# Designing a minibinder against a YCII-related domain

How can a binder cover an exposed hydrophobic patch while satisfying the charges around it? The target, a YCII-related domain-containing protein from Bacteroidota, poses this problem on a helical surface where leucine and isoleucine lie among glutamate, aspartate and lysine. Burying hydrocarbon is generally favorable, but stripping water from a charge is costly unless a partner is waiting.

Target sequence: MFIIALTYKVPVSEADKHLQAHILFIEKYFAEGVFLLSGKKVPRTGGIILAQCDSREKLEILIREDPFFDFGVADFEITEFHATKAGNGLENLLD

Starting 87-residue minibinder: EILLYRANGSREDLATRPDLKRRIERKVLEVFGPEVDIDDVVIRAYEREDGTLFVGAITDDGRQVFLHVDRRLDIRVLATRTYNFNQ

In silico complex, binder last:
């Protein structure tokens, strides 16, 4: 399982020009079951995506479809982890 | 302008495939209604390894449609949604 942390490299007003296409990218991977959760950082310096993918390498390929990657809007940091404990209703995410 | 992300990792503008572009735009307008200016709609296409396309479109007020385009260029609506930009 992976956490993708996005950190804006541009002002929010510049990032927002790409937001509609970014939303379409996000929705695609939610529909495919790859993305499980996403949200804005607090403060709004970027975003977080929780993802389930076969490998880090496949995840690195698919993020190239994100306009935030393609147009240099954000830096992407990928962290892999093993889910060893889950709250009520999330037990299916465990390793 | 409709960008297509191909399965081989390349990207192209669907202006080079005008029949496909027109079919997608017509289906999008069919769902959103004739009052929508297609030039204000953001559309992205994604080629799957089997040669079919997944297409998403979103208006400036957050209405979305998702389409499947088969190899014969027949288009089916998969879903509609509304995104709230203010939340």
């Amino acid at each position: 399982m992976f956490i993708i942390a996005l950190t804006y490299k541009v002002p929010v007003s510049e990032a927002d020009k790409h937001l509609q296409a970014h939303i379409l990218f996000i929705e695609k991977y939610f529909a495919e079951g790859v993305f499980l959760l996403s949200g804005k950082k607090v403060p709004r310096t970027g975003g977080i995506i929780l993802a389930q993918c076969d490998s880090r390498e496949k995840l690195e390929i698919l993020i190239r479809e994100d306009p935030f990657f393609d147009f240099g809007v954000a830096d992407f940091e990928i962290t892999e982890f093993h889910a060893t404990k889950a709250g009520n209703g999330l037990e299916n995410l465990l390793d | 302008e409709i960008l297509l992300y191909r399965a081989n990792g390349s990207r192209e503008d669907l202006a080079t495939r005008p029949d496909l572009k027109r079919r997608i735009e017509r289906k999008v307008l069919e769902v959103f209604g004739p009052e929508v200016d297609i030039d204000d709609v953001v559309i992205r296409a994604y080629e799957r390894e089997d040669g079919t396309l997944f297409v998403g479109a979103i208006t400036d007020d957050g209405r979305q449609v998702f389409l499947h385009v088969d190899r014969r260029l027949d288009i089916r609506v998969l879903a509609t949604r509304t995104y709230n930009f203010n939340q």

All structures and binding outcomes here are predictions from a modeled interface, not measurements. Each round swaps binder residues in the best design so far, called the reference, which at first is the starting sequence.

## Round 1

The swaps are arginine 44 to phenylalanine and glutamine 87 to glutamate. Arg44, on strand 3, rests against target Ala21 and Leu24, while terminal Gln87 makes a backbone hydrogen bond to target Lys40.

If you make both swaps, predicted binding goes down sharply. The binder cannot be placed reliably, so no contacts reveal which swap is responsible.

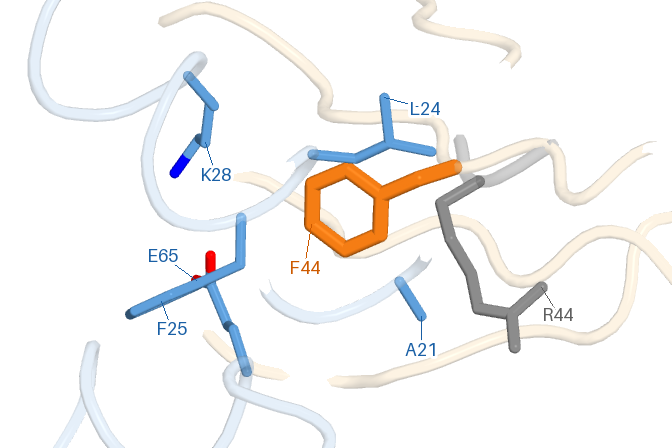
Arginine 44 to phenylalanine near target Ala21 and Leu24, with the old side chain gray, the new one orange and target residues blue. In every panel, a dashed line is a polar contact in that particular model; the text counts only contacts that most of the models share.

## Round 2

Next come arginine 11 to glycine and tyrosine 46 to glutamine. Arg11, on strand 2, forms a salt bridge with target Asp70; Tyr46, on strand 3, lies against target Lys28 and Glu65.

This variant's predicted binding falls far short of the reference, with no dependable docking arrangement. Removing a charge pair and an aromatic surface together may cost too much.

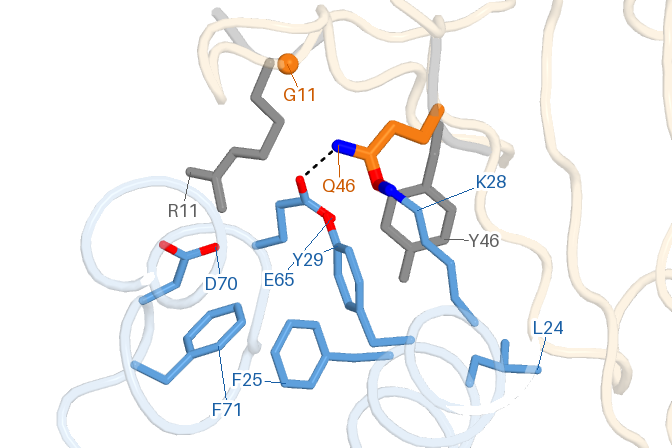
Tyrosine 46 to glutamine and arginine 11 to glycine, with target Lys28, Glu65 and Asp70.

## Round 3

This round evaluates phenylalanine 85 to tryptophan, in the tail loop that touches target Leu19, Gln20 and Ile23.

The binder is predicted to bind more weakly than the reference. Trp85 keeps the same partners, but binder Gln87 loses its hydrogen bond to target Lys40, perhaps because the larger ring shifts the tail.

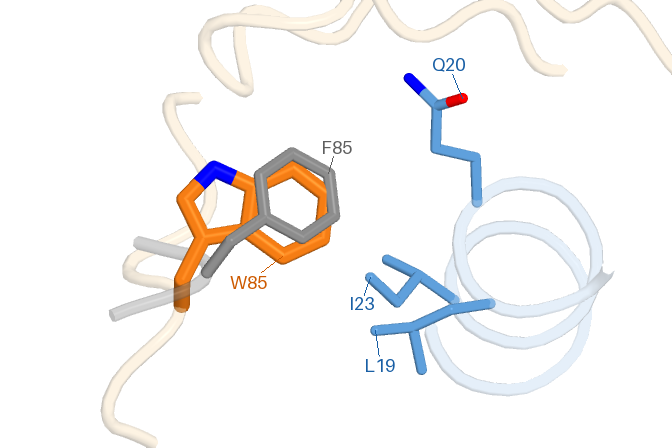
Phenylalanine 85 to tryptophan beside target Leu19, Gln20 and Ile23.

## Round 4

The swaps are tyrosine 5 to arginine, arginine 44 to leucine, glycine 56 to isoleucine and glutamine 64 to phenylalanine. Tyr5, on strand 1, touches target Glu65 and hydrogen-bonds to target Asp70, while Arg44 meets target Ala21 and Leu24. Gly56 (strand 4) grazes target Leu24, and Gln64 (strand 5) skims target Ile23, Leu24 and Glu27.

With these swaps, the modeled complex seems much more loosely bound. Its geometry is too uncertain to suggest a cause.

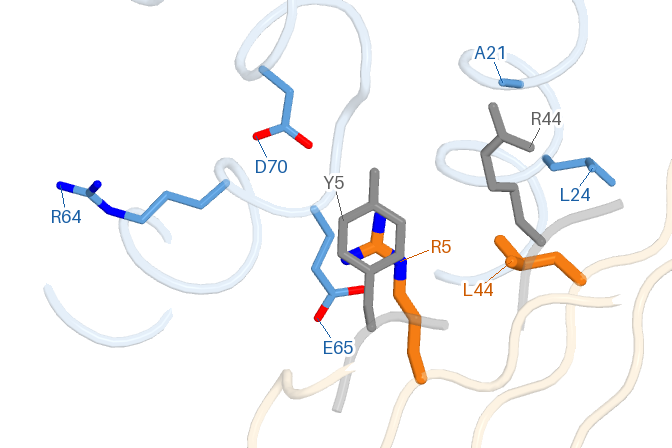
Tyrosine 5 to arginine and arginine 44 to leucine, with target Ala21, Leu24, Glu65 and Asp70.

## Round 5

This round combines arginine 11 to histidine, isoleucine 58 to methionine, phenylalanine 66 to isoleucine and glutamine 87 to asparagine. Ile58 (strand 4) covers target Gln20, Ile23 and Leu24, and Phe66 (strand 5) covers target Leu24 and Glu27. Arg11 and Gln87 engage target Asp70 and Lys40, respectively.

If you make all four, expected binding drops steeply. No trustworthy complex emerges, and the individual effects cannot be separated.

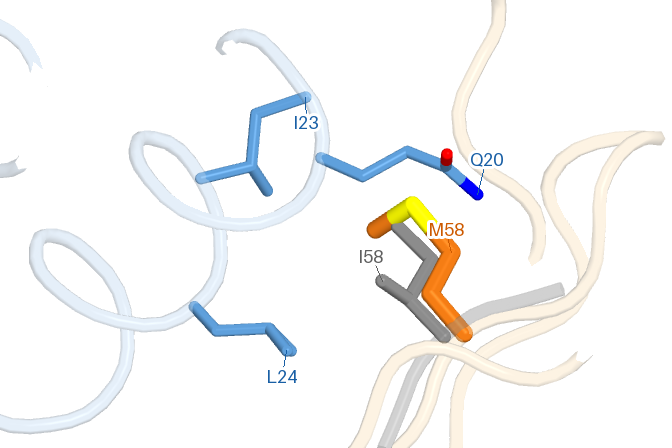
Isoleucine 58 to methionine beside target Gln20, Ile23 and Leu24.

## Round 6

The single swap is arginine 11 to lysine, at the salt bridge with target Asp70.

The variant's predicted binding parallels the reference, which stays unchanged. Lys11 keeps the bridge, although binder Tyr5 loses its hydrogen bond to the same aspartate. Either positive side chain appears able to serve here.

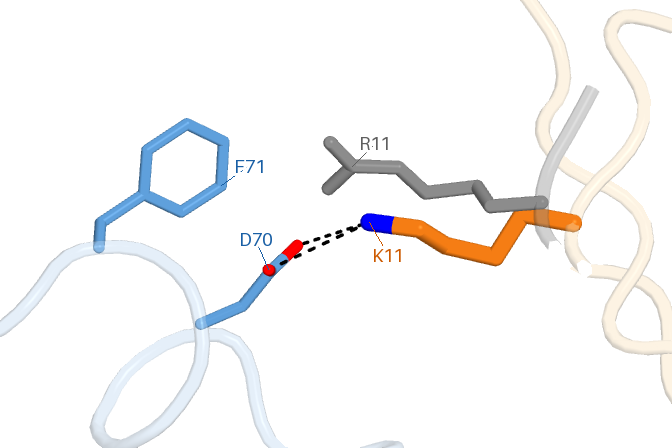
Arginine 11 to lysine near target Asp70 and Phe71.

## Round 7

Tyrosine 5 to histidine is evaluated next, replacing the ring that touches target Glu65 and hydrogen-bonds to target Asp70.

This binder is predicted to bind about as strongly as the reference and is not adopted. His5 keeps the packing but drops the hydrogen bond. New contacts may compensate: binder Arg11 hydrogen-bonds to the backbone of target Arg64, and binder Phe54 reaches target Ala31.

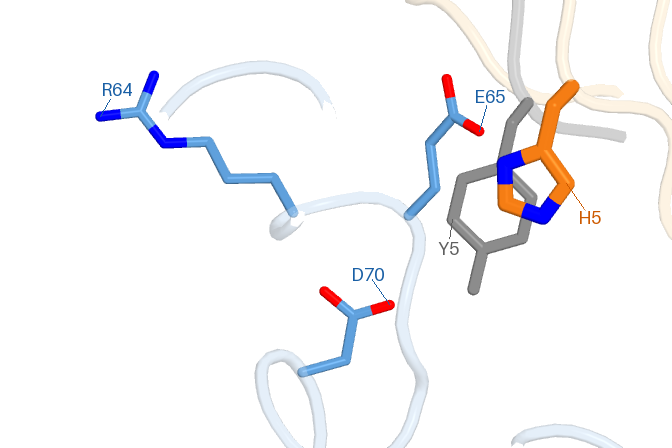
Tyrosine 5 to histidine with target Arg64, Glu65 and Asp70.

## Round 8

The swap is glutamine 64 to methionine. The old amide only brushes target Ile23, Leu24 and Glu27.

With methionine, the modeled complex seems more tightly bound, and this becomes the reference. Met64 settles against target Glu27. Glutamate has a hydrocarbon stem beneath its charge, which a flexible nonpolar side chain may cover better than an amide does.

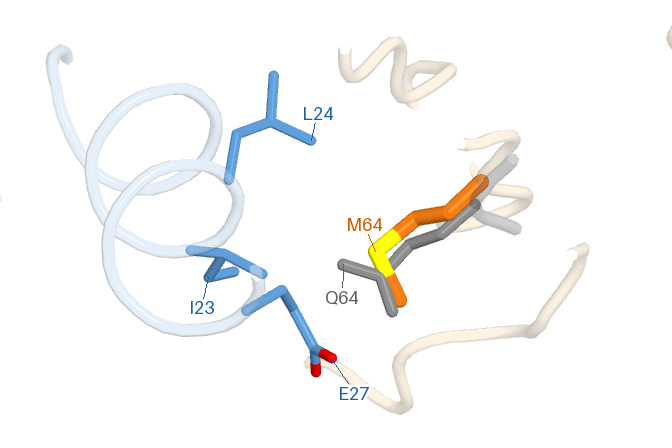
Glutamine 64 to methionine beside target Ile23, Leu24 and Glu27.

## Round 9

On strand 3, valine 42 to asparagine changes a residue that sits against target Gln20 and Ala21.

If you make this swap, predicted binding goes down. Asn42 keeps target Gln20 but loses target Ala21, while binder Asp60 gains a hydrogen bond to that glutamine. The added bond apparently cannot repay the loss of a snug nonpolar contact.

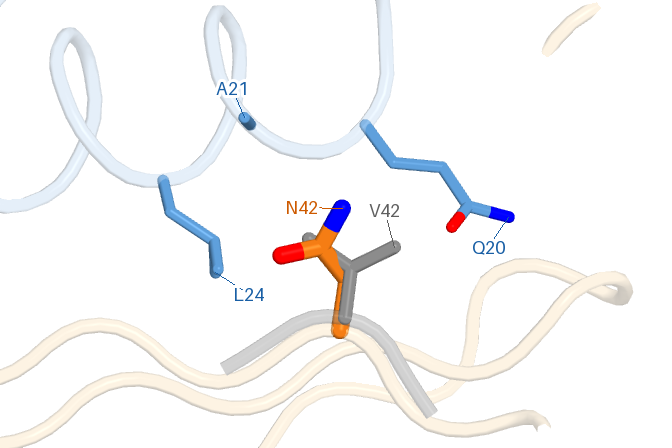
Valine 42 to asparagine near target Gln20, Ala21 and Leu24.

## Round 10

The swaps are arginine 44 to valine and tyrosine 46 to phenylalanine. Arg44 touches target Ala21 and Leu24; Tyr46 touches target Lys28 and Glu65.

The variant's predicted binding outperforms the reference, and both swaps carry forward. Each position keeps its partners, and Phe46 adds target Leu24 and Phe25. Binder Leu3 now reaches target Phe71, and binder Tyr5 leans on target Pro67 and Asp70. Shedding a long charged chain and a hydroxyl may let the sheet seat more closely, though neither swap can claim the credit alone.

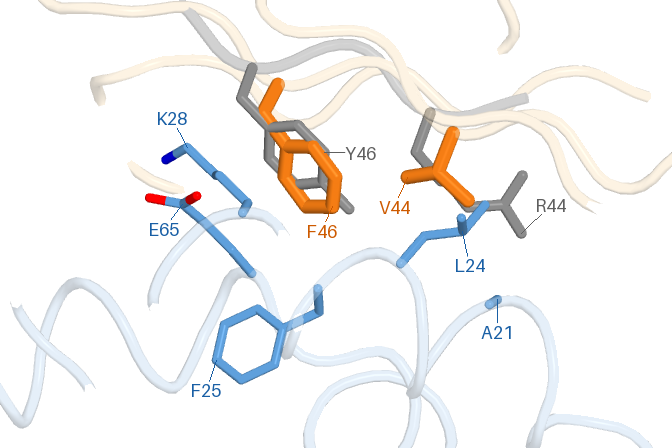
Tyrosine 46 to phenylalanine and arginine 44 to valine, with target Ala21, Leu24, Phe25 and Lys28.

## Round 11

Here the swaps are phenylalanine 46 to histidine and phenylalanine 54 to isoleucine. Phe46 contacts target Leu24, Phe25, Lys28 and Glu65; Phe54, on strand 4, contacts target Lys28 and Ala31.

This binder is predicted to bind far more weakly than the reference. His46 retains only target Glu65, Ile54 finds no lasting partner, and binder Arg48 loses its salt bridge to target Glu32. Despite some new packing from strand 5, the more polar ring and the smaller branched chain probably leave this patch poorly covered.

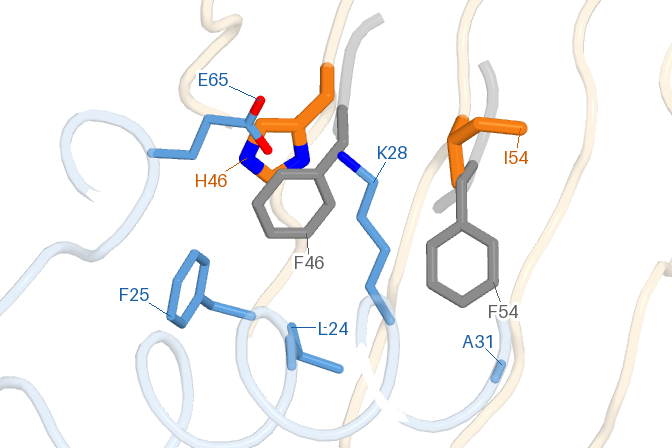
Phenylalanine 46 to histidine and phenylalanine 54 to isoleucine, with target Phe25, Lys28, Ala31 and Glu65.

## Round 12

This round combines glutamate 1 to serine, phenylalanine 54 to tryptophan, isoleucine 58 to methionine and aspartate 60 to histidine. In the reference, Phe54 meets target Lys28 and Ala31, and Ile58 meets target Gln20 and Leu24. Of the loop residues, Glu1 has no regular partner and Asp60 grazes target Gln20.

With these swaps, the modeled complex seems more tightly bound, and all four enter the reference. Trp54 spans target Glu27 and Lys28, and Met58 adds target Ile23, while Ser1 and His60 remain peripheral. Binder Val44 and Phe66 let go of target Leu24, and binder Phe85 of target Ile23. The longer reach at 54 and 58 is a plausible explanation, but this round isolates neither.

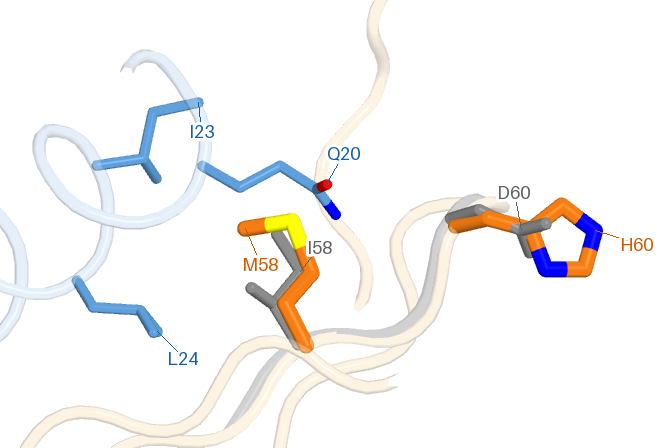
Isoleucine 58 to methionine and aspartate 60 to histidine, with target Gln20, Ile23 and Leu24.

## Round 13

Glycine 56 to isoleucine now comes alone, at a position in faint contact with target Leu24.

If you make this swap, predicted binding plunges, and the model settles on no convincing complex. The likely reason is crowding: having no side chain, glycine may leave room for the target helix. An effect on the binder's own fold is also possible.

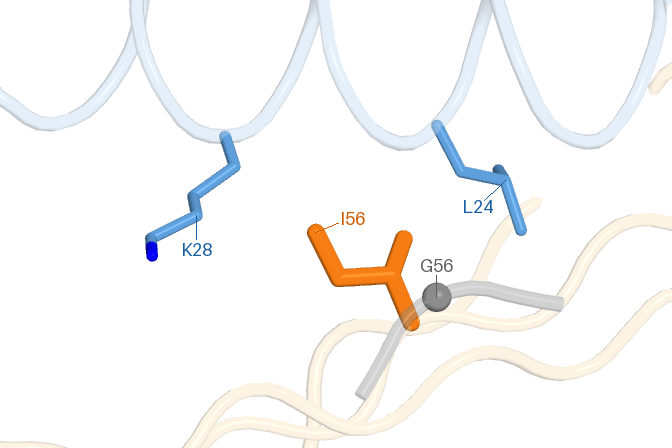
Glycine 56 to isoleucine near target Leu24 and Lys28.

## Round 14

The swaps are phenylalanine 46 to methionine, glycine 56 to lysine, methionine 58 to leucine and tyrosine 83 to phenylalanine. The first three positions surround target Leu24, and Tyr83, in the tail loop, rests on target Ile23.

The variant's predicted binding greatly underperforms the reference, and its placement is unresolved. Crowding at 56 would fit Round 13, although the other swaps may contribute.

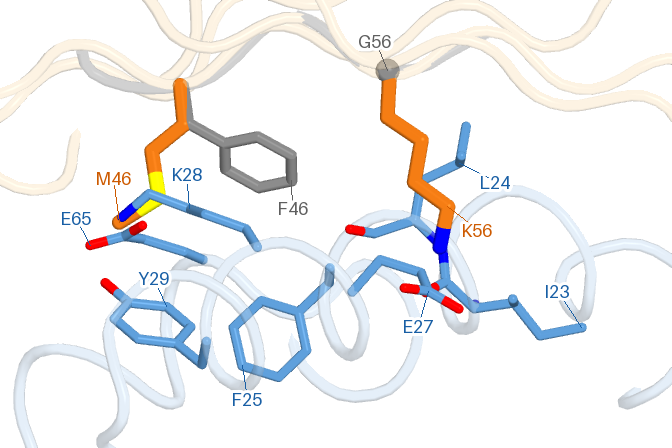
Phenylalanine 46 to methionine and glycine 56 to lysine, overlaid on the earlier design's pose, with target Leu24, Phe25 and Lys28.

## Round 15

Evaluated together are tyrosine 5 to leucine, arginine 11 to glutamate, glycine 56 to proline and threonine 59 to arginine. Tyr5 touches target Glu65, Pro67 and Asp70, and Arg11 pairs with that aspartate. Gly56 brushes target Leu24, while Thr59 makes a backbone hydrogen bond to target Gln20.

This binder is expected to bind much more weakly than the reference, and it yields no reliable contacts to inspect. Glutamate could repel target Asp70, and proline, lacking a backbone NH, could disrupt strand 4.

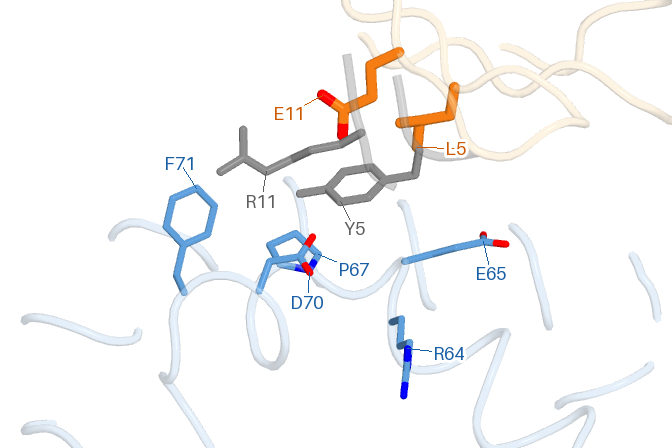
Tyrosine 5 to leucine and arginine 11 to glutamate, with target Glu65, Pro67 and Asp70.

## Round 16

Arginine 11 to lysine returns alongside glycine 56 to tyrosine. Arg11 bridges to target Asp70, and Gly56 just reaches target Leu24.

With this pair, the modeled complex seems far more loosely bound. Lys11 keeps the bridge, and Tyr56 presses on target Leu24, Glu27 and Lys28. However, binder Phe46 loses target Leu24, and binder Tyr5 loses its packing against target Pro67 and Asp70. Since lysine was neutral in Round 6, tyrosine is the likelier cause, perhaps propping the surfaces apart even as it makes contacts of its own.

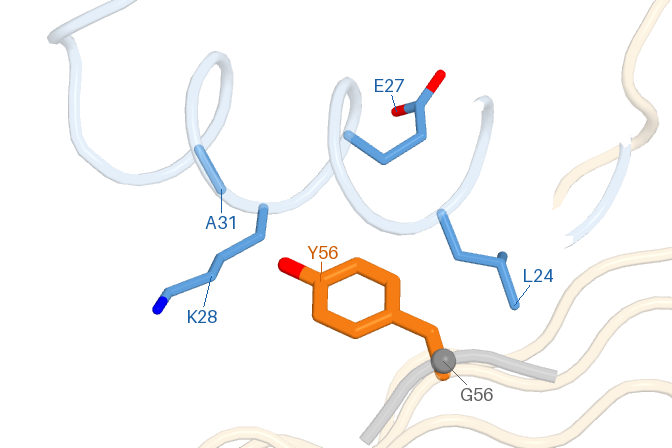
Glycine 56 to tyrosine beside target Leu24, Glu27 and Lys28.

## Round 17

The swaps are phenylalanine 66 to arginine and tyrosine 83 to isoleucine. The old rings lie on target Glu27 and Ile23, respectively.

If you make both, computed binding goes down a long way. Arg66 merely skims target Glu27 and Ala31, forming no salt bridge, and Ile83 only grazes target Ile23 and Glu27. Binder Trp54 also loses that glutamate. Other residues pick up nonpolar contacts, but these apparently cannot replace the rings.

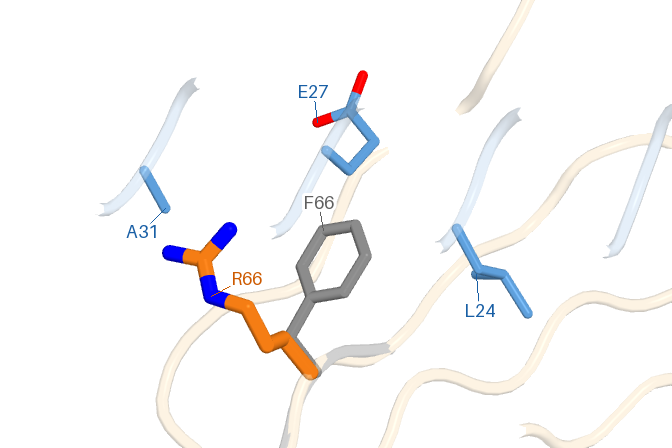
Phenylalanine 66 to arginine near target Leu24, Glu27 and Ala31.

## Round 18

This round pairs phenylalanine 46 to aspartate with methionine 58 to leucine. Phe46 touches target Leu24, Phe25, Lys28 and Glu65; Met58 touches target Gln20, Ile23 and Leu24.

The variant's predicted binding trails the reference by a wide margin. Leu58 keeps the same partners, so suspicion falls on Asp46. It gains a salt bridge to target Lys28, but abandons target Leu24 and Phe25 and brings a negative charge close to target Glu65.

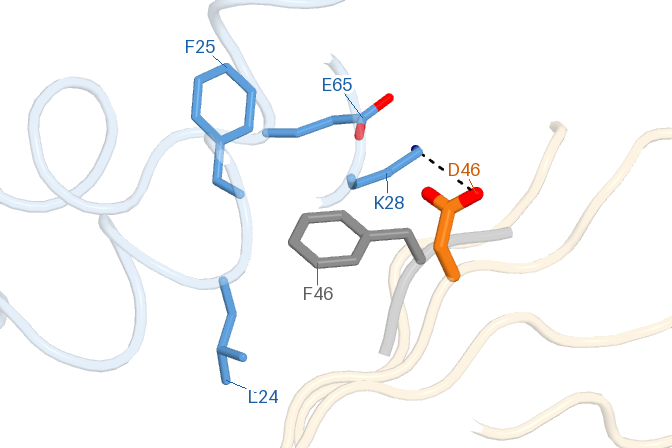
Phenylalanine 46 to aspartate among target Leu24, Phe25, Lys28 and Glu65.

## Round 19

The swap evaluated is tryptophan 54 to methionine, replacing the ring that spans target Glu27 and Lys28.

This binder is predicted to bind more weakly than the reference. Met54 holds only the lysine, although binder Met64 and Phe66 gain target Leu24 and binder Phe85 gains target Ile23. A broad ring probably covers the stems of these charged residues better than a narrow chain.

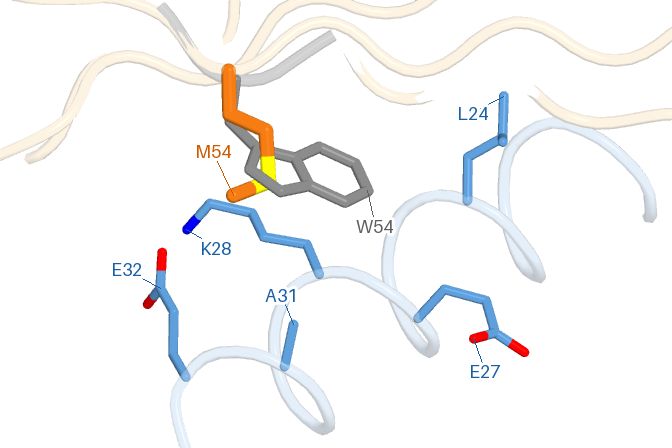
Tryptophan 54 to methionine near target Glu27, Lys28 and Ala31.

## What this target wants from a binder

The best design is the reference from Round 12, predicted to bind far better than the start. It carries Ser1, Val44, Phe46, Trp54, Met58, His60 and Met64.

Final sequence: SILLYRANGSREDLATRPDLKRRIERKVLEVFGPEVDIDDVVIVAFEREDGTLWVGAMTHDGRMVFLHVDRRLDIRVLATRTYNFNQ

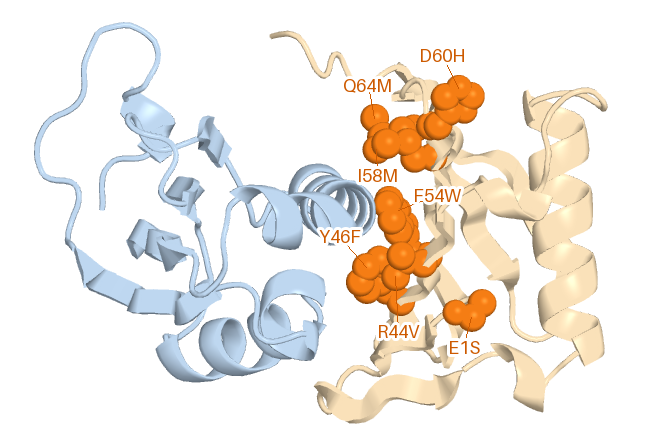
The final complex, with the target pale blue, the binder pale orange and side chains that differ from the start as orange spheres.

The predictions favor a largely nonpolar sheet laid across the target helix that runs from Gln20 to Glu32. On the binder, that means phenylalanine at 46 against target Leu24 and Phe25, a broad aromatic ring at 54, and methionine at 64 against target Glu27. Compact valines at 42 and 44 face target Ala21, methionine at 58 reaches target Ile23, and rings at 66 and 83 complete the surface. The evidence for 44, 46, 58, 66 and 83 comes only from combined swaps. Position 56 is best left as glycine, since every variant that replaces it is predicted to bind far more weakly.

Around this center, the favored design keeps polar partners. Binder Arg11 pairs with target Asp70, where lysine also appears to serve, and binder Arg81 pairs with target Glu27. Binder Tyr5 and Thr59 make hydrogen bonds to target Asp70 and Gln20, though the tyrosine's bond seems dispensable.

The predictions argue against bulk at binder position 56, a larger ring at 85, and polar or charged replacements at 42, 46 and 66. In these models, a new hydrogen bond or salt bridge does not make up for lost nonpolar packing.